The target is the poly-beta-hydroxybutyrate-responsive repressor from Actinomycetes, or possibly one domain of it.

Target sequence: MCGNEVRGMLRPFLLLLIHQRPDHGYELIERLADMGVADVEPGHAYRVLRSMERERLLTSSWVPSDSGPARRRYELTPEGLAELRARMSGLARFGTVLDSFLVLWKEHSELSRR

The starting design is a 72-residue minibinder: SLEEILELLVELGNIIMETMKALDKLVEELEKIEGDEEAKKLKKIVEKIMDELWELADEVYFAWKKIKKEMQ

Here is the predicted structure of the unmutated complex.
């Protein structure tokens, strides 16, 4: 149930979670799972984060810790917020299309035997 | 002991952080050298090294977190 449909959306999902609050790599993976985007390979998520940082959609900084290793924390740039807004508009449009096809499927499945 | 492993992972994470800060400075200085192909090549090498250290830093934290959780 399946990673393929979601992999093309990983960038906007990560941008949205970071916009909601800046966070660290592993926490972002856990937050994706909590939202229903499970089975994201950590290495893939890191490559996407790195790619977006190289594109200047994100920045990162090191956060010292009193009790644990220093961690890299990600934040959106103005360019990243603009990208997020553009991608969310497209996702909203896609969601409308998807809903229409799922309704058609439900109607076909309920009618196909009668 | 597990406590000693946790302390070593913290130390390793801090070493990675300090290395990354130094490499960030090196990249910044290399960007100031305009029109120099050798500086551009070195910058790309340094950035590739920083990408690998970035992944390692997260893996160090994850290892520390798992051990810390097991001790609770």
């Amino acid at each position: 149930m399946c990673g393929n449909e979601v992999r093309g959306m990983l960038r906007p999902f990560l941008l949205l979670l970071i916009h909601q609050r800046p966070d660290h790599g592993y926490e972002l993976i856990e937050r994706l799972a909590d939202m229903g985007v499970a089975d994201v390979e950590p290495g893939h998520a890191y490559r996407v984060l790195r790619s977006m940082e190289r594109e200047r959609l994100l920045t990162s900084s090191w956060v010292p810790s009193d009790s644990g290793p220093a961690r890299r924390r990600y934040e959106l740039t103005p360019e990243g917020l603009a990208e997020l807004r553009a991608r969310m508009s497209g996702l909203a449009r896609f969601g409308t299309v998807l809903d229409s096809f799922l309704v058609l499927w439900k109607e076909h499945s309920e009618l196909s035997r009668r | 002991s597990l406590e000693e492993i946790l302390e070593l992972l913290v130390e390793l994470g801090n070493i990675i952080m300090e290395t990354m800060k130094a490499l960030d400075k090196l990249v910044e200085e290399l960007e100031k050298i305009e029109g120099d192909e050798e500086a551009k090549k070195l910058k790309k090498i340094v950035e590739k090294i920083m990408d690998e250290l970035w992944e390692l830093a997260d893996e160090v934290y994850f290892a520390w977190k798992k051990i810390k959780k097991e001790m609770q």

The site on the target spans helical residues such as Y26, E27, Y46, R47, R50 and R54, the strand residues W62, R71, R72 and Y74, and a loop from S67 to A70. All structures and outcomes here are model predictions, untested by experiment. Each trial makes replacements in the binder and is compared with the reference, the best design so far.

Problem: Consider M17->W. Does it raise, lower, or preserve predicted binding to the target?

Solution: Lowers it. In the reference, this methionine on the binder's first helix rests against target W62 and A70. With tryptophan, the model cannot place the binder reliably, perhaps because the rigid double ring does not fit there.

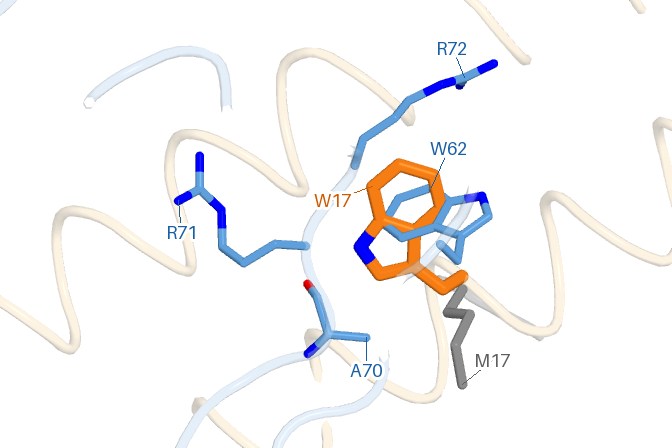
M17->W is overlaid on the earlier pose near target W62, A70, R71 and R72, with the old side chain gray, the new one orange and target residues blue. Each close-up shows one of several predicted models, with close polar atoms joined by dashes; the description keeps to bonds found in a majority of the models.

Problem: Could you tell me whether V60->I improves the binder's predicted affinity?

Solution: No, affinity is about steady, so valine stays. Both side chains lie against target P69 from the second helix, and the extra carbon finds no new partner.

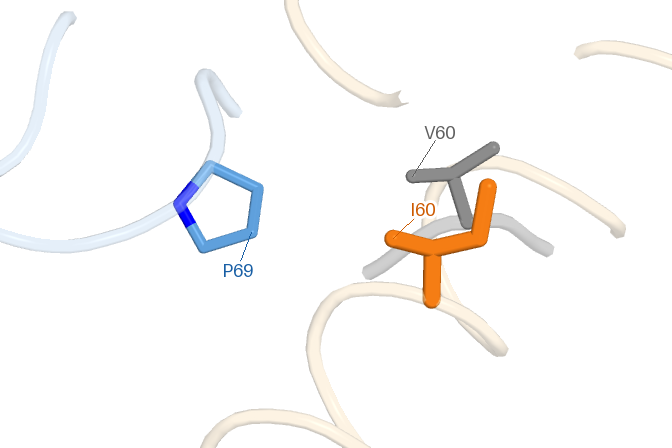
V60->I is shown beside target P69.

Problem: Can the W54->Y + A57->S variant out-bind the reference in the model?

Solution: Yes, it can, and it becomes the reference. Tyrosine keeps tryptophan's packing against target R72 and Y74 and adds Y46. Serine grazes target W62, as alanine did, and now A70 too. The slimmer ring may settle better among these side chains, though neither replacement is tested alone.

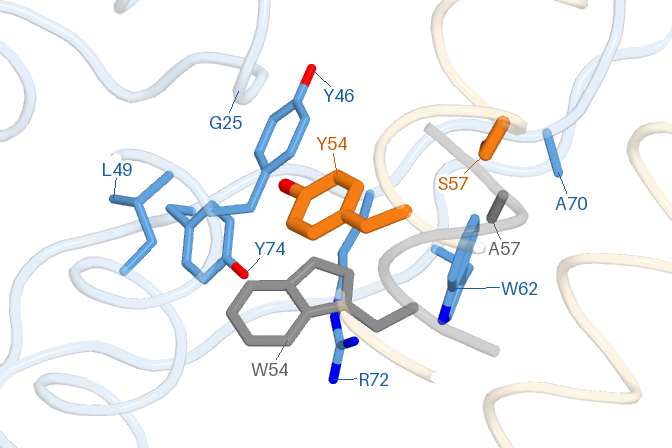
W54->Y + A57->S is shown with target Y46, W62, A70, R72 and Y74.

Problem: Does D58->S + W64->F undermine the reference's predicted binding?

Solution: Yes, it undermines it. Binder D58 forms a salt bridge with target R71 and hydrogen bonds with Y46 and the Y26 backbone. Short, neutral serine keeps only its packing on Y26. Phenylalanine covers target S67, G68 and P69 as tryptophan did, so the lost polar contacts are the likelier cause.

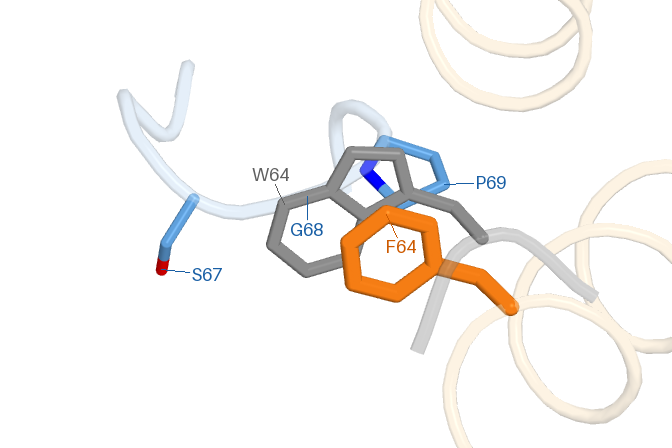
W64->F is shown against target S67, G68 and P69.

Problem: Judge the D58->E variant: does predicted binding drop?

Solution: No, it climbs sharply, and E58 enters the reference. Glutamate retains the salt bridge to target R71 and the bond to the Y26 backbone, and packs against Y46 instead of hydrogen bonding to it. It does so despite approaching the target's negative E27. The longer chain may let the helix sit more comfortably, since binder M50 and D51 now lean on target R50.

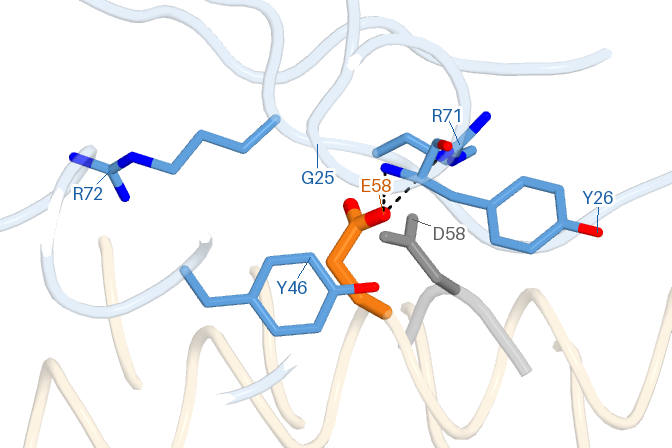
D58->E is shown among target G25, Y26, Y46, R71 and R72.

Problem: Consider E47->D + E55->D + Y61->A. Does it raise, lower, or preserve predicted binding?

Solution: Lowers it greatly. The aspartates gain salt bridges, binder D47 with target R50 and R54, and binder D55 with target R47. Alanine, however, gives up tyrosine's packing on target Y26 and its hydrogen bond to E27, touching only R71. Packing on target R50 also fades. The new charge pairs apparently cannot make up for these losses.

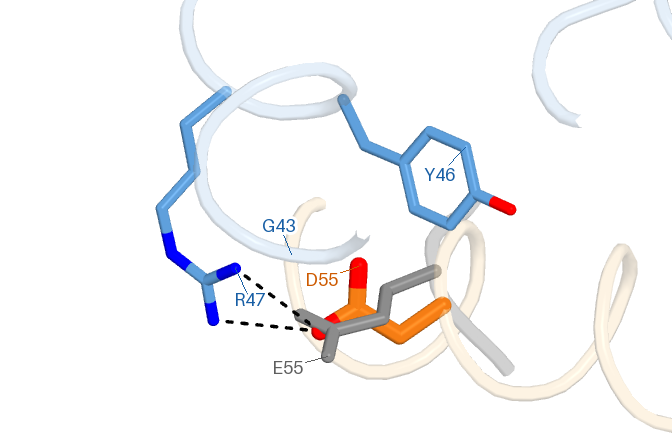
E55->D is shown near target G43, Y46 and R47.

Problem: I'd be obliged if you could say whether M20->S + Y61->F improves predicted affinity.

Solution: No, affinity drops. Serine still meets target W62 but offers less nonpolar surface. Phenylalanine stays against target Y26 and R71, without the hydroxyl that bonded to E27. Binder D24 also loses its salt bridge to target R72, and binder Y54 trades a hydrogen bond to the target's G25 backbone for one to R72. Either replacement could be responsible.

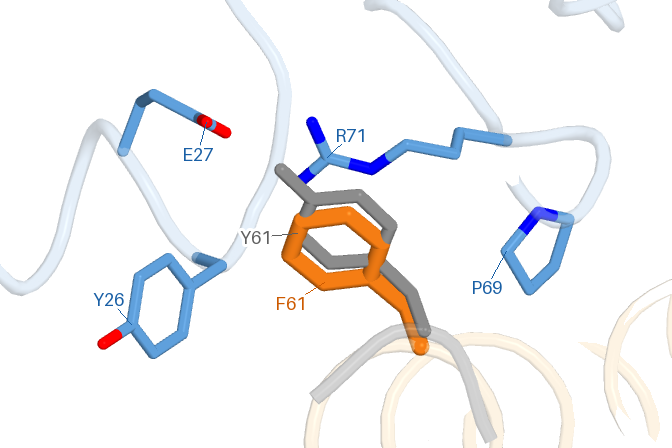
Y61->F is shown with target Y26, E27, P69 and R71.

Problem: Is the G13->S + K21->R variant predicted to out-bind the reference?

Solution: No, it falls short. Where glycine only brushed target P69, serine presses against it and bonds to the A70 backbone. But arginine largely loses lysine's contact with target W62, while binder M17 and V60 come away from target A70 and P69, respectively. The new bond may come at the expense of the surrounding fit.

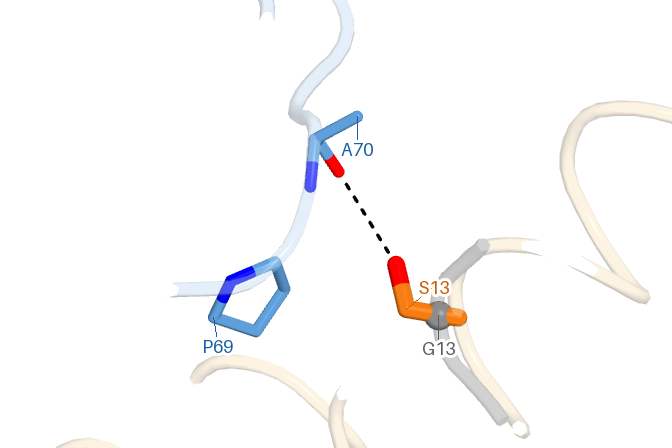
G13->S is shown beside target P69 and A70.

Problem: Does V10->A + Y61->F + F62->I undermine what the reference does well in the model?

Solution: No, it builds on it, and all three are carried forward. Alanine reaches target P69 as well as G68. Binder F61 leaves target Y26 and E27 to lie against P69 and R71, while isoleucine maintains the contact with Y26. Binder N14 gains a hydrogen bond to the target's A70 backbone. The smaller side chains may let the loop nestle closer. Y61->F also appeared in a losing variant, so its value may depend on its companions.

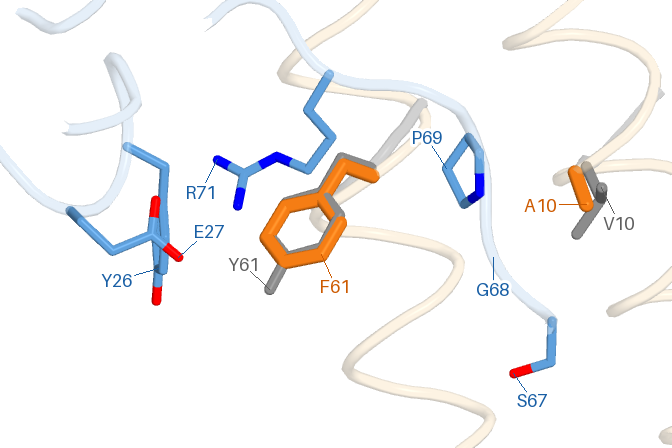
Y61->F and V10->A are shown with target Y26, E27, G68, P69 and R71.

Problem: Judge the M17->F variant: does computed binding drop?

Solution: Yes, it drops. Phenylalanine touches target W62 and A70 just as methionine did, but binder K21 loses contact with that tryptophan. Together with M17->W, this suggests that the spot suits a flexible chain better than a ring.

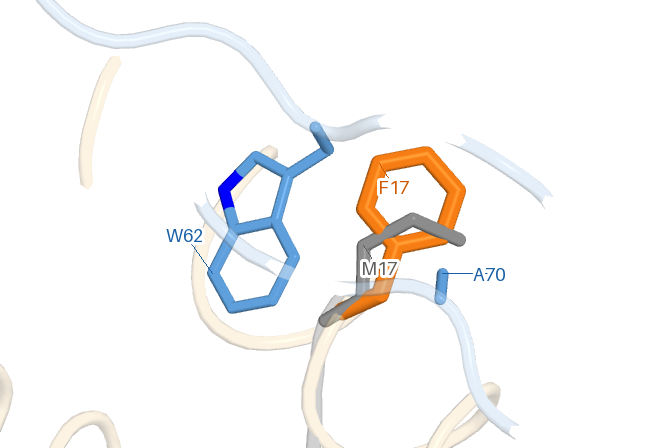
M17->F is shown against target W62 and A70.

Problem: Consider I62->L. Does it raise, lower, or preserve modelled binding?

Solution: Preserves it, and isoleucine stays. Both residues rest on target Y26, whose ring seems indifferent to where the hydrophobic chain branches.

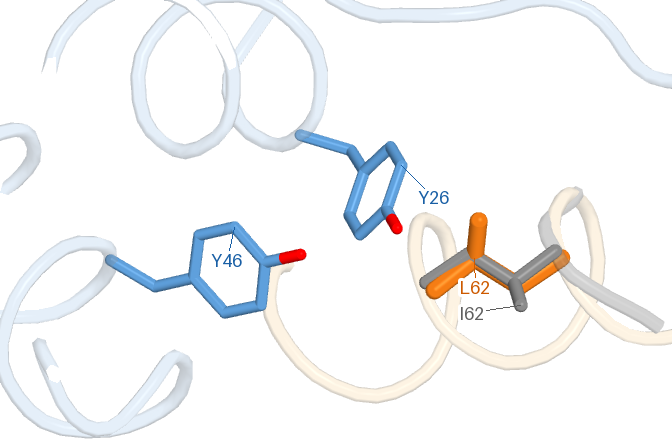
I62->L is shown near target Y26 and Y46.

Problem: Could you tell me whether M50->L + F61->W improves the expected affinity?

Solution: No, affinity is roughly steady, and the reference stands. Tryptophan covers target P69 and R71 as phenylalanine did. Leucine loosens methionine's contact with target R50, while binder E47 gains salt bridges to target R50 and R54. These shifts may offset each other.

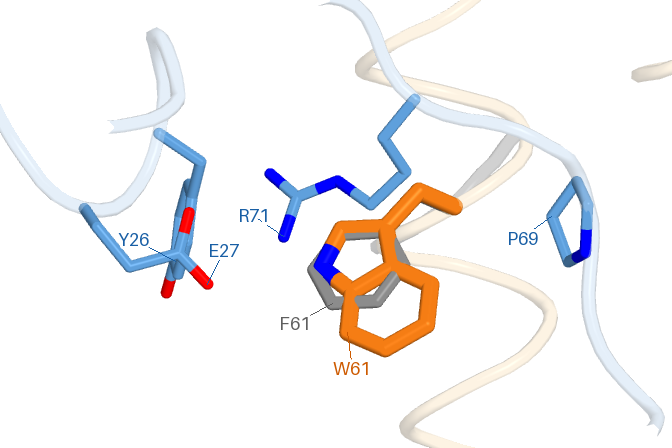
F61->W is shown with target Y26, E27, P69 and R71.

Problem: Can the I62->G + K65->Y variant out-bind the reference in the prediction?

Solution: No, it falls far short. Glycine all but abandons target Y26. Tyrosine settles against that ring, where lysine only skimmed Y26 and E30, but this does not rescue the design. Glycine probably costs both hydrophobic contact and helix stability, although the pair cannot be separated.

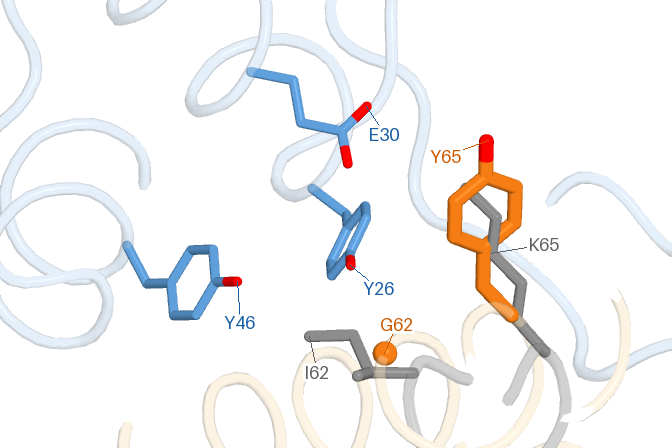
K65->Y and I62->G are shown near target Y26, E30 and Y46.

Problem: Does L9->Q + M20->A + E47->N undermine the reference's computed binding?

Solution: Yes, it undermines it. Glutamine, like leucine, hardly reaches target P69. Asparagine exchanges packing on target R54 for a hydrogen bond to R50, and alanine still touches target W62. As in the trial containing M20->S, binder D24 loses its salt bridge to target R72 and binder Y54 its bond to the G25 backbone. The repetition hints that methionine's bulk supports this region.

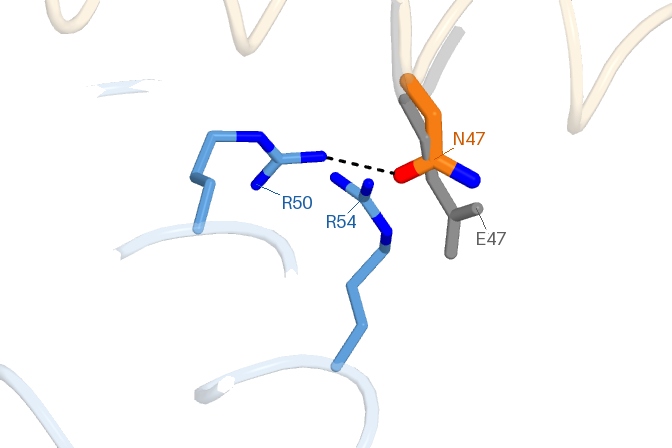
E47->N is shown beside target R50 and R54.

Problem: Judge the E58->Q variant: does predicted binding drop?

Solution: Yes, it drops steeply. Glutamine is about glutamate's size and keeps both the bond to the target's Y26 backbone and the packing on Y46. Being neutral, it escapes repulsion from target E27 but forfeits the salt bridge to R71. Binder Y54 and S57 lose contacts too. This lone replacement suggests that the negative charge is worth much more than the repulsion costs.

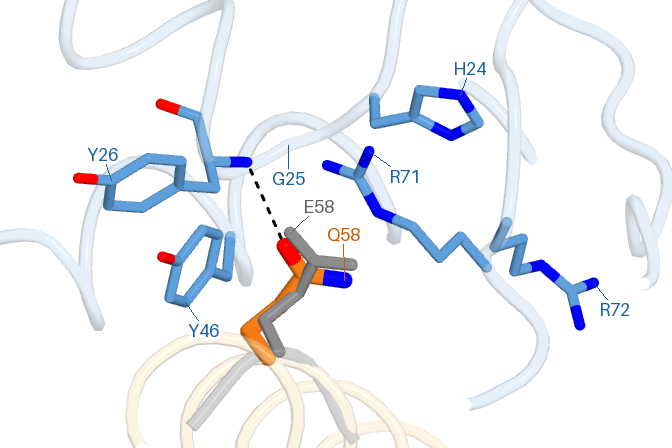
E58->Q is shown among target G25, Y26, Y46, R71 and R72.

Problem: Consider M50->L + D51->N + E58->G. Does it raise, lower, or preserve predicted binding?

Solution: Lowers it greatly. Leucine still rests on target R50, but asparagine gives up aspartate's salt bridges to target R50 and R54, shifting to Y46 and R47. Glycine holds none of glutamate's contacts. Removing acids that face arginines is the likely cause, consistent with E58->Q.

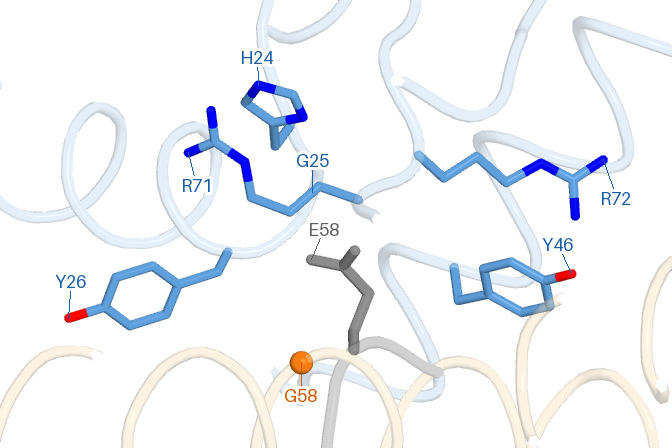
E58->G is shown among target G25, Y26, Y46, R71 and R72.

The best design overall comes from the ninth trial and carries V10->A + W54->Y + A57->S + D58->E + Y61->F + F62->I. It is predicted to bind far better than the start, with a confidently modelled interface.

Final sequence: SLEEILELLAELGNIIMETMKALDKLVEELEKIEGDEEAKKLKKIVEKIMDELYELSEEVFIAWKKIKKEMQ

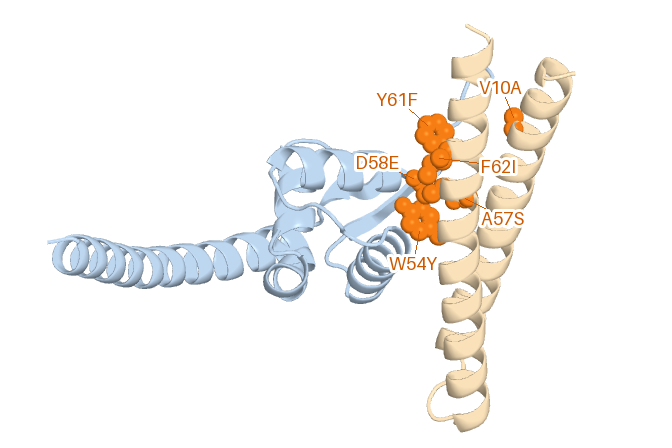
The final complex shows the target in pale blue, the binder in pale orange and the side chains that differ from the start as orange spheres.

Against this target, the predictions most clearly favor glutamate at binder position 58, pairing with target R71 and bonding to the Y26 backbone. Aspartate does less well, and every variant with a neutral residue there loses ground. Binder D24, D51 and E55 meet other arginines of the site, though extra salt bridges do not guarantee a gain.

Around these charges, the predictions favor fitted packing. Binder Y54, introduced with S57, lies among target Y46, R50, R72 and Y74. A ring at binder position 61 covers target P69 and R71, and isoleucine or leucine at 62 covers Y26. Binder A10 and W64 lie against the target's loop, while the flexible M17, M20 and K21 rest on target W62.

The models argue against rings at binder position 17 and loss of the charge at 58. Less certainly, because those replacements came with others, they also disfavor shrinking positions 20, 61 or 62 to very small residues.